# Side-chain changes in a minibinder against a bacterial toxin

Target, a bacterial toxin or one domain of it: MRVVKETFGFDWDEGNREKPRSHGLTPEETEEAFFDENKVAFADWKHSAKEQRITLLGKTKKGRLLNITYMIRAKKIRIITARPINRKEVALYEKAA

Starting binder: DEEEEDERFVRLADKVLEIVKKYKGKDSSEMIEEVERLFEENDVDEENKRYLYMFMEIVAKKLAQ

The predicted pose of the binder on its target:
């Protein structure tokens, strides 16, 4: 998936800027996962009805694996949540690579 | 106990990957049927089914390239 190439960057505001920080992540680290060539993306099964939410499993430059839920709004990537990956997700990321 | 469940999930993911490889270049309906039988035989809950269905789709797409 080449979502970064087809968007006008990232949509950060007061509503979402602090969400990565609750897990010790900077916005910059969160953005890095989108450039991981081995990233895995799939529809968010909890919110797929009328919202185009996507879950991304991706690695930062320092090698930290993240689970990021995002949507496209006004052709920008809007991060909804960001957290460290869990063990099941690590397995899927590694086996899909 | 959680560690044992994670190991079971990893083994299921490996079996899904094997099924996808088995049906490379073939009709996806047979692949899906075999994956669904795997889920039934292993009593896979709905959360793990969603993970594994998405995994199946992702790896099938990558192998088709």
């Amino acid at each position: 998936m080449r979502v970064v190439k087809e968007t006008f960057g990232f949509d950060w505001d007061e509503g979402n800027r602090e969400k990565p920080r609750s897990h010790g992540l900077t916005p910059e680290e969160t953005e890095e996962a989108f450039f991981d060539e081995n990233k895995v993306a799939f529809a968010d099964w909890k919110h797929s009805a009328k919202e185009q939410r996507i879950t991304l499993l991706g690695k930062t430059k320092k090698g930290r694996l993240l689970n990021i839920t995002y949507m496209i709004r006004a052709k920008k990537i809007r991060i909804i949540t960001a957290r460290p990956i869990n063990r099941k997700e690590v397995a899927l990321y590694e086996k899909a690579a | 106990d959680e560690e044992e469940e994670d190991e079971r999930f990893v083994r299921l993911a490996d079996k899904v990957l094997e099924i996808v490889k088995k049906y490379k270049g073939k009709d996806s309906s047979e692949m899906i049927e075999e994956v669904e039988r795997l889920f039934e035989e292993n009593d896979v809950d709905e959360e793990n089914k969603r993970y594994l269905y998405m995994f199946m789709e992702i790896v099938a797409k990558k192998l088709a390239q």

All structures and outcomes here are computational predictions, and none has been tested by experiment.

## The contacts around target Leu92 and Phe42

Design 1 applies Phe9→Leu + Val44→Ala + Asp45→Ser + Val59→Gln to the starting binder, the initial template, and is computed to be strongly unfavorable. In the template, Phe9 of helix 1 rests against target Lys88 and Leu92, and Val59 of helix 3 meets target Ala96; loop positions 44 and 45 make no steady contact. The variant cannot be placed reliably, perhaps because both nonpolar contacts are altered.

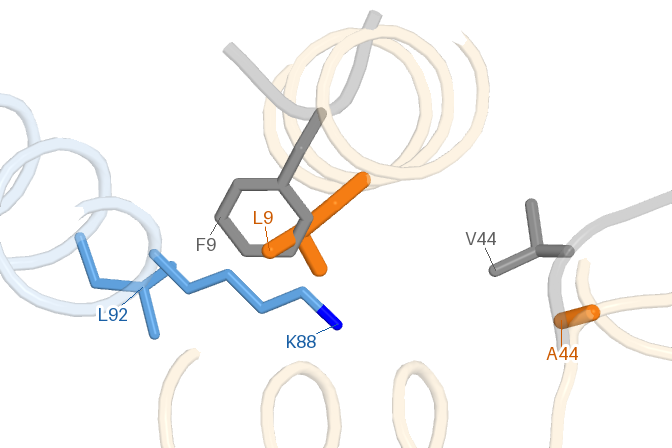
Phe9→Leu and Val44→Ala with target Lys88 and Leu92, showing old side chains in gray, new ones in orange and target residues in blue. These views use one predicted model apiece and draw its polar contacts as dashes; the text goes by what most predictions agree on, which may be fewer bonds.

For design 2, Glu5→Arg + Glu47→Gln + Tyr51→Phe + Met54→Leu, the computed effect is highly unfavorable. No dependable pose emerges. Arginine reverses the charge that paired Glu5 with target Lys88, and phenylalanine lacks the hydroxyl with which Tyr51 can hydrogen-bond to target Glu89. Either could matter, as could reshaping position 54 against target Phe42.

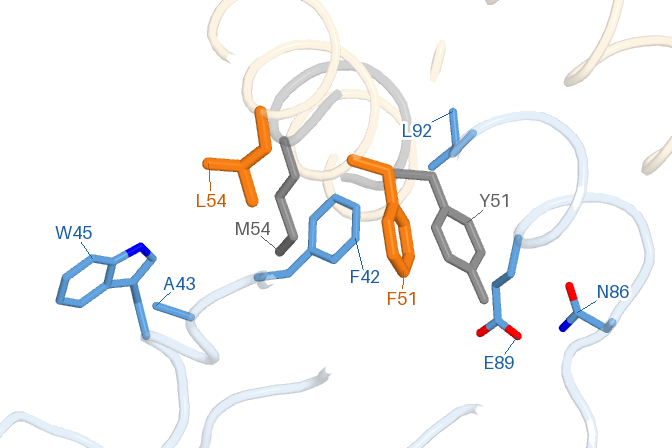
Tyr51→Phe and Met54→Leu with target Phe42, Trp45, Asn86, Glu89 and Leu92.

Design 3, Glu5→Pro + Ala13→Lys + Met54→Phe, is computed to be very unfavorable, and its placement is uncertain. Proline gives up the salt bridge to target Lys88 and may distort helix 1. Lysine adds positive charge where Ala13 touched target Lys95, while a rigid ring replaces the flexible methionine beside target Phe42.

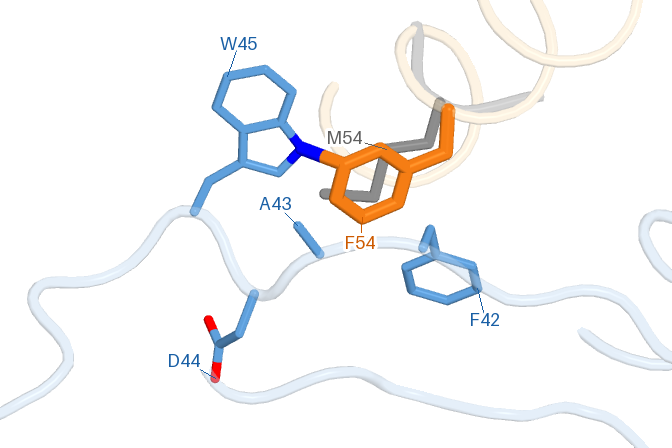
Met54→Phe with target Phe42, Ala43, Asp44 and Trp45.

Glu4→Ala + Phe9→Leu + Val10→Ala, in design 4, is computed to be strongly unfavorable. Binder Glu4 has no steady partner and Val10 only grazes target Ala91 and Lys95, so suspicion falls on losing the Phe9 ring. As in design 1, no reliable pose is found, although neither design isolates that change.

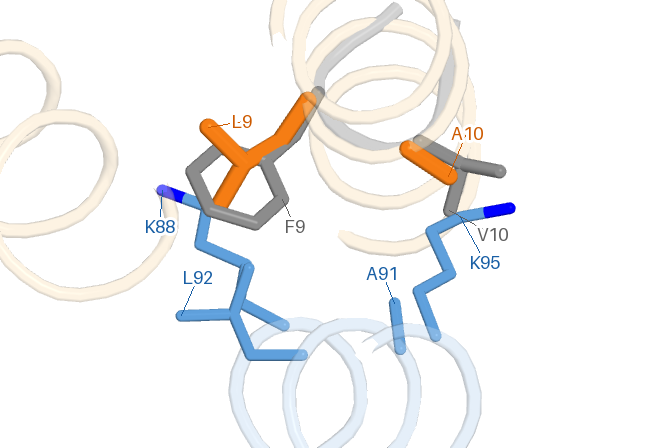
Phe9→Leu and Val10→Ala, laid onto the template's pose, with target Lys88, Ala91, Leu92 and Lys95.

Design 5 combines Ala13→Leu + Glu46→Asp + Met54→Arg + Lys61→Glu and is computed to be favorable, becoming the template. Where alanine reached only target Lys95, Leu13 also covers Ala91 and Leu92, plausibly filling space along the target helix. Binder Arg54 keeps the contact with target Phe42 and adds a hydrogen bond to the Ala41 backbone. Positions 46 and 61 make no steady contact, and Phe9 loses touch with target Leu92. The changes at 13 and 54 are the likeliest contributors.

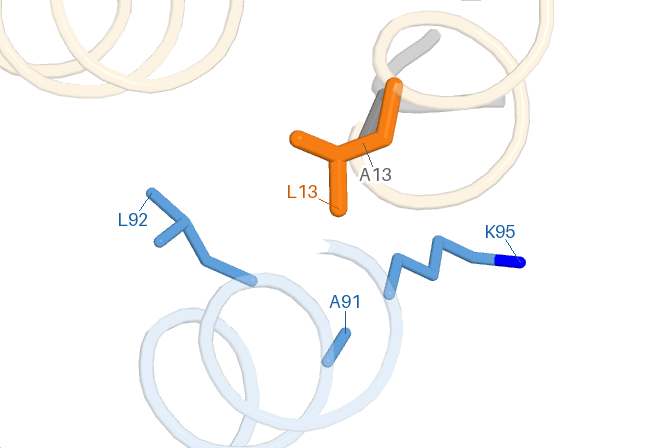
Ala13→Leu with target Ala91, Leu92 and Lys95.

In design 6, Glu47→Asp + Arg50→Phe + Arg54→Val + Phe55→Gln is computed to be unfavorable by a wide margin. Binder Phe55 spanned target Leu92, Lys95 and Ala96; glutamine retains only Leu92, with a hydrogen bond to its backbone. Val54 cannot hydrogen-bond to target Ala41 as arginine did, and Asp47 loses a faint contact with target Lys88. Phe50 adds target Phe42 to the existing Trp45 contact, apparently without compensating.

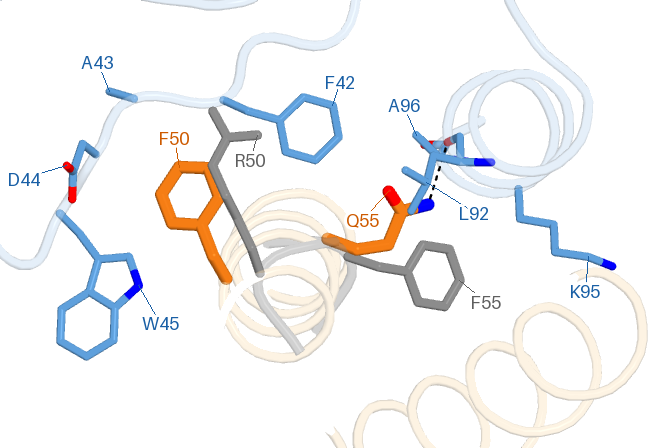
Phe55→Gln and Arg50→Phe with target Phe42, Trp45, Leu92, Lys95 and Ala96.

## The end of the target helix, Lys95 to Ala97

Design 7, Asp14→Gln + Leu17→Lys + Glu61→Lys, is computed to be favorable and replaces the template. Leu17 had no steady partner, whereas Lys17 hydrogen-bonds to the backbone of target Lys95 and Ala97. An amine suits the exposed carbonyls at a helix end, which may outweigh the salt bridge to target Lys95 that Gln14 gives up. The restored Lys61 only brushes the target strand. Elsewhere, binder Phe9 gains target Ala91 and Leu92, binder Glu57 meets target Phe42, and binder Tyr51 loses its hydrogen bond to target Glu89.

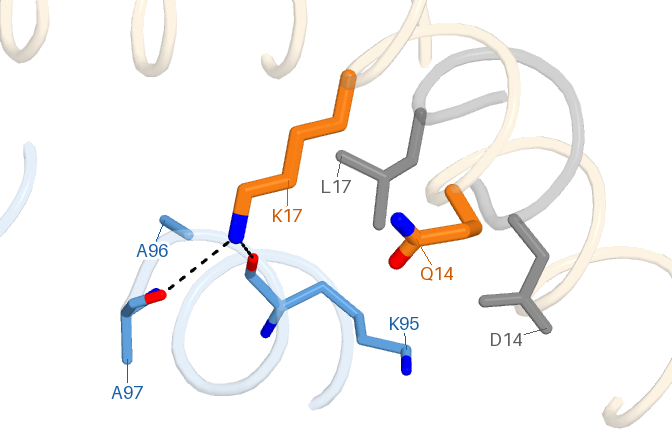
Leu17→Lys and Asp14→Gln with target Lys95, Ala96 and Ala97.

The computed result for design 8, Asp6→Ala + Tyr51→Met + Phe55→His, is highly unfavorable. Ala6 forfeits the salt bridge to target Arg87, Met51 loses the tyrosine's hydrogen bond to target Asn86, and the smaller, more polar His55 no longer reaches target Ala96. The pose shifts, drawing binder Phe9 off target Ala91 and Leu92 and bringing binder Glu47 near the like-charged target Glu89.

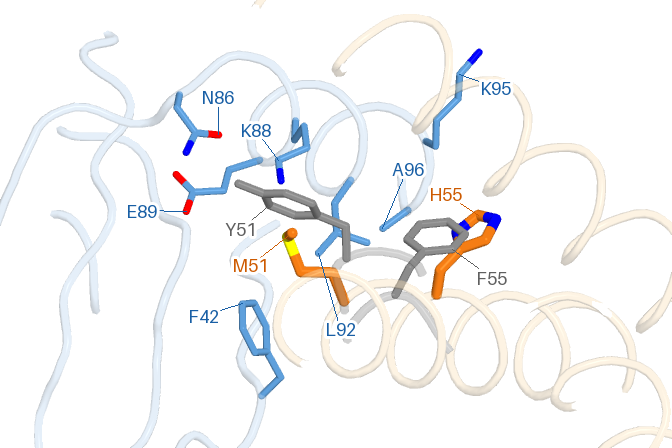
Tyr51→Met and Phe55→His with target Phe42, Asn86, Glu89, Leu92, Lys95 and Ala96.

Design 9 carries Leu13→Met + Gln14→Asn + Phe55→Met + Lys61→Arg, a set computed to be strongly unfavorable. Met13 keeps leucine's partners, and positions 14 and 61 remain peripheral. Met55 misses target Ala96, although binder Ile58 picks it up. Binder Phe9 slips off target Ala91 and Leu92, and binder Lys17 releases target Ala97. Flexible methionines may seat the binder less precisely than the side chains they replace.

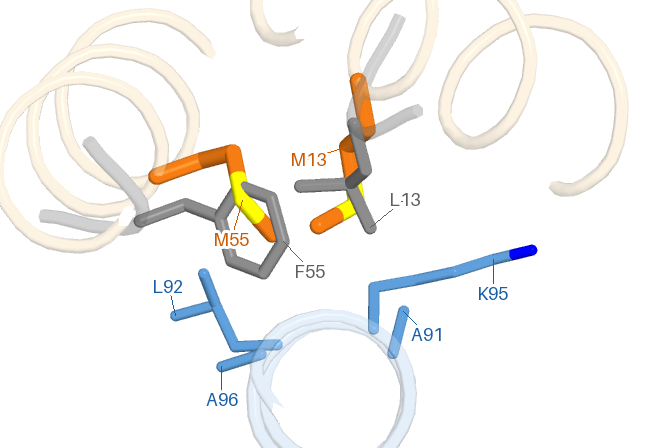
Leu13→Met and Phe55→Met with target Ala91, Leu92, Lys95 and Ala96.

## The face of the target helix

With Phe9→Leu + Leu13→Val + Arg50→Lys, design 10 is computed to be very unfavorable and cannot be positioned with confidence. Binder Arg50 has no steady contact in this template, but Phe9 and Leu13 jointly cover target Ala91 and Leu92. Shrinking both probably leaves that nonpolar surface underfilled.

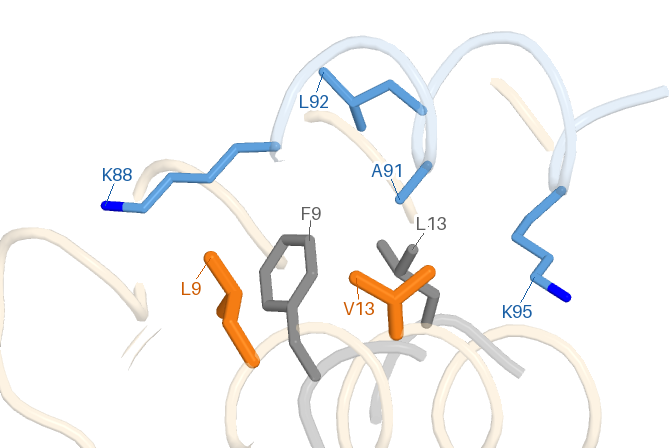
Leu13→Val and Phe9→Leu with target Lys88, Ala91, Leu92 and Lys95.

Asp6→Glu + Leu13→Pro + Phe55→Met makes design 11, also computed to be strongly unfavorable. Its binding mode is unresolved. Glutamate preserves the charge facing target Arg87, but proline in the middle of helix 1 likely disrupts the backbone while removing leucine's contacts. The ring at position 55 is lost as well.

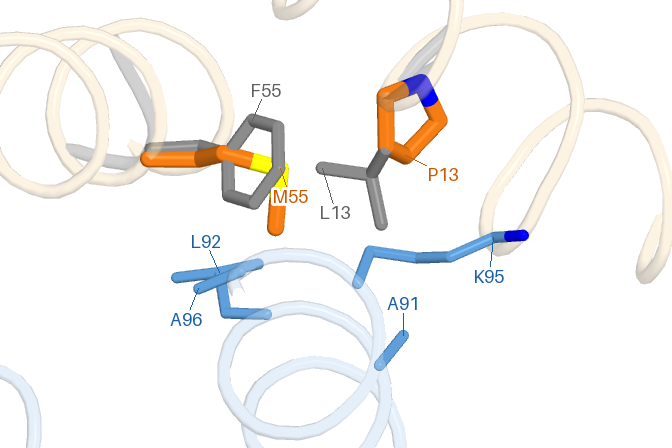
Leu13→Pro and Phe55→Met, laid onto the template's pose, with target Ala91, Leu92, Lys95 and Ala96.

Design 12, Lys17→Arg + Phe55→Asn + Lys62→Arg, comes out highly unfavorable in the computation, with no trustworthy pose. The arginines keep the positive charges near the end of the target helix, though with bulkier tips. The more drastic change is the small, polar Asn55, which seems ill suited to covering target Leu92 and Ala96.

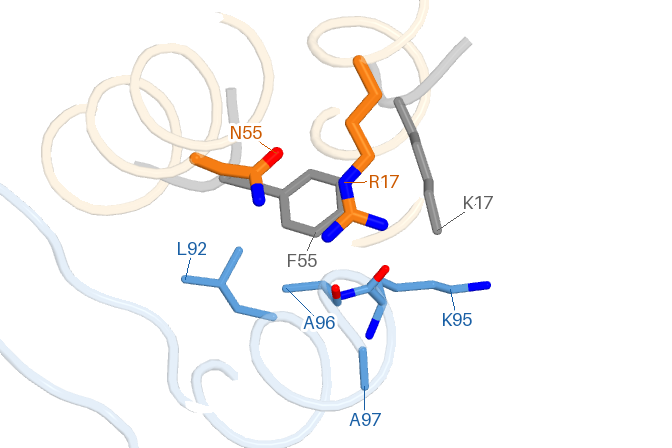
Phe55→Asn and Lys17→Arg with target Leu92, Lys95, Ala96 and Ala97.

In design 13, Lys17→Gln + Asn48→Tyr + Tyr51→Glu + Glu57→Ile is computed to be very unfavorable. Each change replaces a hydrogen-bonding binder residue: Lys17 engaged the target's helix end, Asn48 its Lys88, Tyr51 its Asn86 and Glu57 its Ala43 backbone. Glu51 would also put an acid near target Glu89. Without a credible pose, these effects cannot be separated.

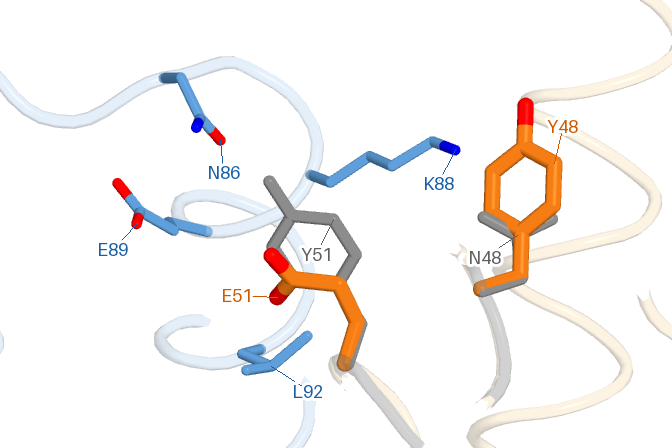
Tyr51→Glu and Asn48→Tyr, laid onto the template's pose, with target Asn86, Lys88, Glu89 and Leu92.

The computed effect of design 14, Phe9→Ile + Leu13→His + Glu47→Asp, is strongly unfavorable, and again the binder has no settled position. Isoleucine offers less surface than phenylalanine, and histidine brings polarity to target Ala91 and Leu92. The shorter Asp47 may also alter the template's salt bridge to target Lys88.

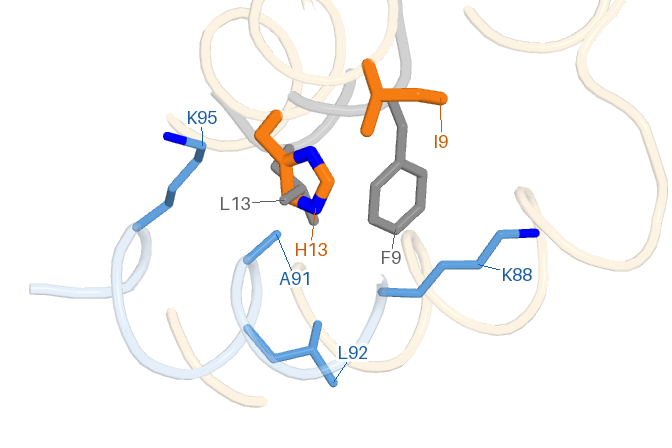
Leu13→His and Phe9→Ile with target Lys88, Ala91, Leu92 and Lys95.

## Helix 3 and the target strand

Design 15, Asp1→Ser + Glu2→Arg + Glu57→Asp, is computed to be favorable and is adopted as the template. Asp57 preserves glutamate's contact with target Phe42 and its hydrogen bond to the Ala43 backbone, and binder Ile58 gains target Leu92. Position 1 has no steady contact, while Arg2 trades a salt bridge with target Arg87 for a like-charge approach. The contacts do not clearly explain the gain.

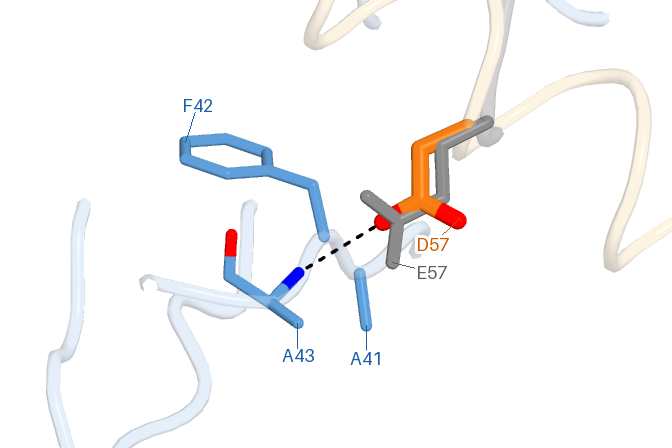
Glu57→Asp with target Ala41, Phe42 and Ala43.

For design 16, Tyr51→Phe + Phe55→Trp + Ile58→Val, the prediction is highly unfavorable and offers no reliable pose. All three binder positions touch target Leu92 in the template. Phe51 cannot hydrogen-bond to target Asn86, tryptophan may be too bulky, and valine has less reach, so even conservative changes may together spoil the fit.

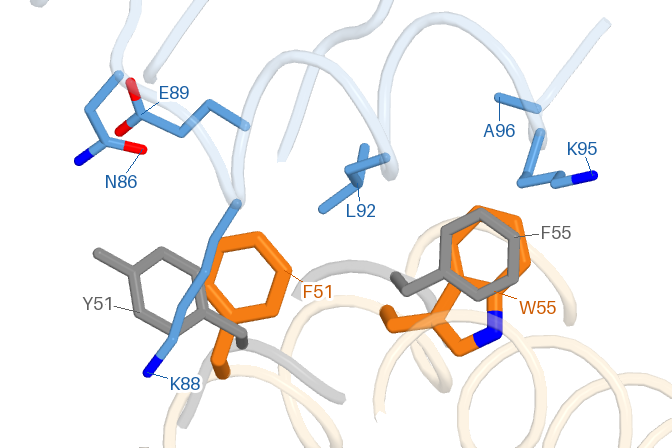
Tyr51→Phe and Phe55→Trp with target Asn86, Lys88, Glu89, Leu92, Lys95 and Ala96.

Glu47→Asp + Tyr53→Phe + Arg54→Met, in design 17, is computed to be strongly unfavorable. Asp47 keeps the salt bridge to target Lys88, and position 53 makes no steady contact either way. Met54 still meets target Phe42 and reaches Leu92, which binder Ile58 loses. Arginine may suit the aromatic ring better through a cation–π interaction, but these small contact differences hardly account for so large a drop.

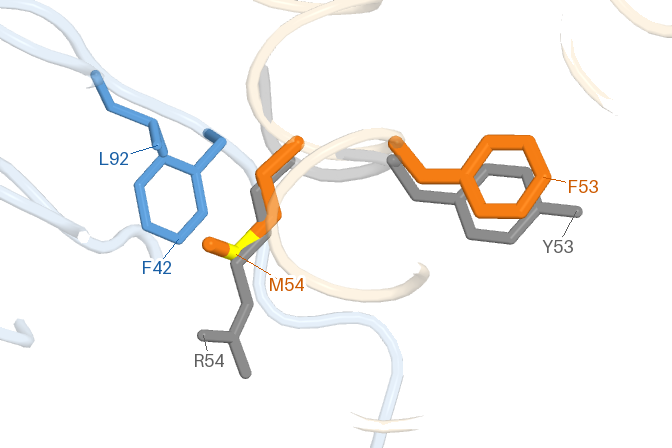
Arg54→Met and Tyr53→Phe with target Phe42 and Leu92.

Design 18 introduces Val10→Trp + Gln14→Asp + Ile58→Val and is computed to be unfavorable. Trp10 touches target Ala91 instead of Lys95, and Asp14 restores the salt bridge to target Lys95. The shorter Val58 retains target Val40 and Phe42 but misses Leu92, while binder Asp57 loses its hold on the strand. Binder Lys62 exchanges close contact with target Ala96 for a hydrogen bond to its backbone. The losses along helix 3 appear to outweigh the recovered charge pair.

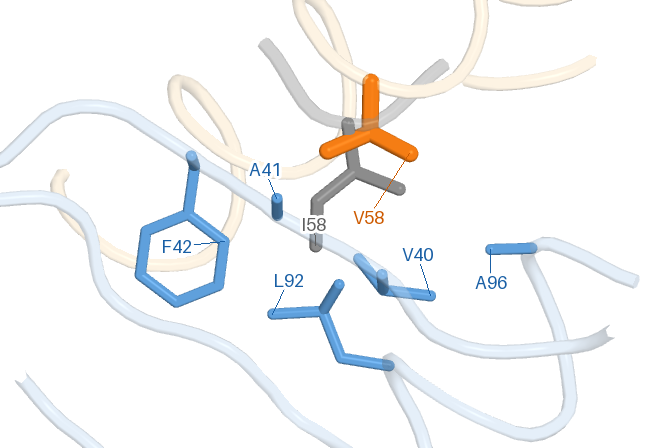
Ile58→Val with target Val40, Ala41, Phe42, Leu92 and Ala96.

## The overall interface

The best binder is design 15, which accumulates the changes of designs 5, 7 and 15. It is computed to be far more favorable than the start, with a confidently predicted interface.

Final binder: SREEEDERFVRLLQKVKEIVKKYKGKDSSEMIEEVERLFEENDVDDENKRYLYRFMDIVAKKLAQ

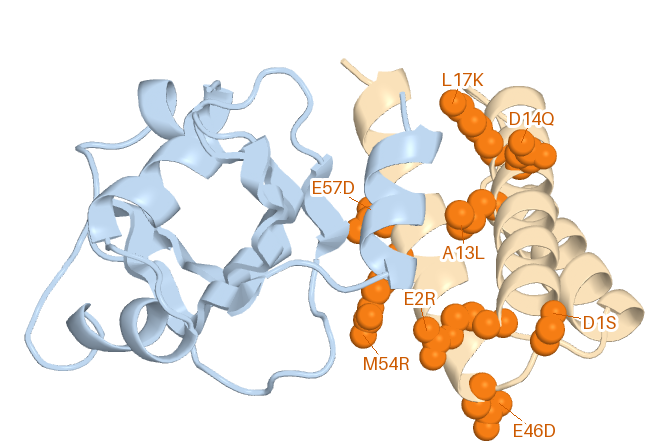
The whole final complex, with the target in pale blue, the binder in pale orange and side chains that differ from the start as orange spheres.

The predictions favor a close-fitting nonpolar cluster around target Leu92, though every residue preference is inferred from combined changes. Binder helix 1 supplies an aromatic ring at position 9 and leucine at 13. Helix 3 supplies tyrosine at 51, whose hydroxyl can reach target Asn86, phenylalanine at 55, extending to target Ala96, and isoleucine at 58, bridging to target Val40 and Phe42.

Around this cluster, the predictions favor lysine at binder position 17 for the backbone at the target's helix end, arginine at 54 against target Phe42, and aspartate at 57 for the target Ala43 backbone. Binder Asp6 pairs with target Arg87, while binder Glu47 and Asn48 engage target Lys88. Not every salt bridge appears necessary, since those from positions 2 and 14 disappear in improved designs.

The predictions argue against proline within helix 1, polar residues at 13 or 55, and shortening Ile58. Above all, they favor keeping the binder's Phe9, Tyr51 and Phe55: every design that replaces one of them is computed to be strongly unfavorable.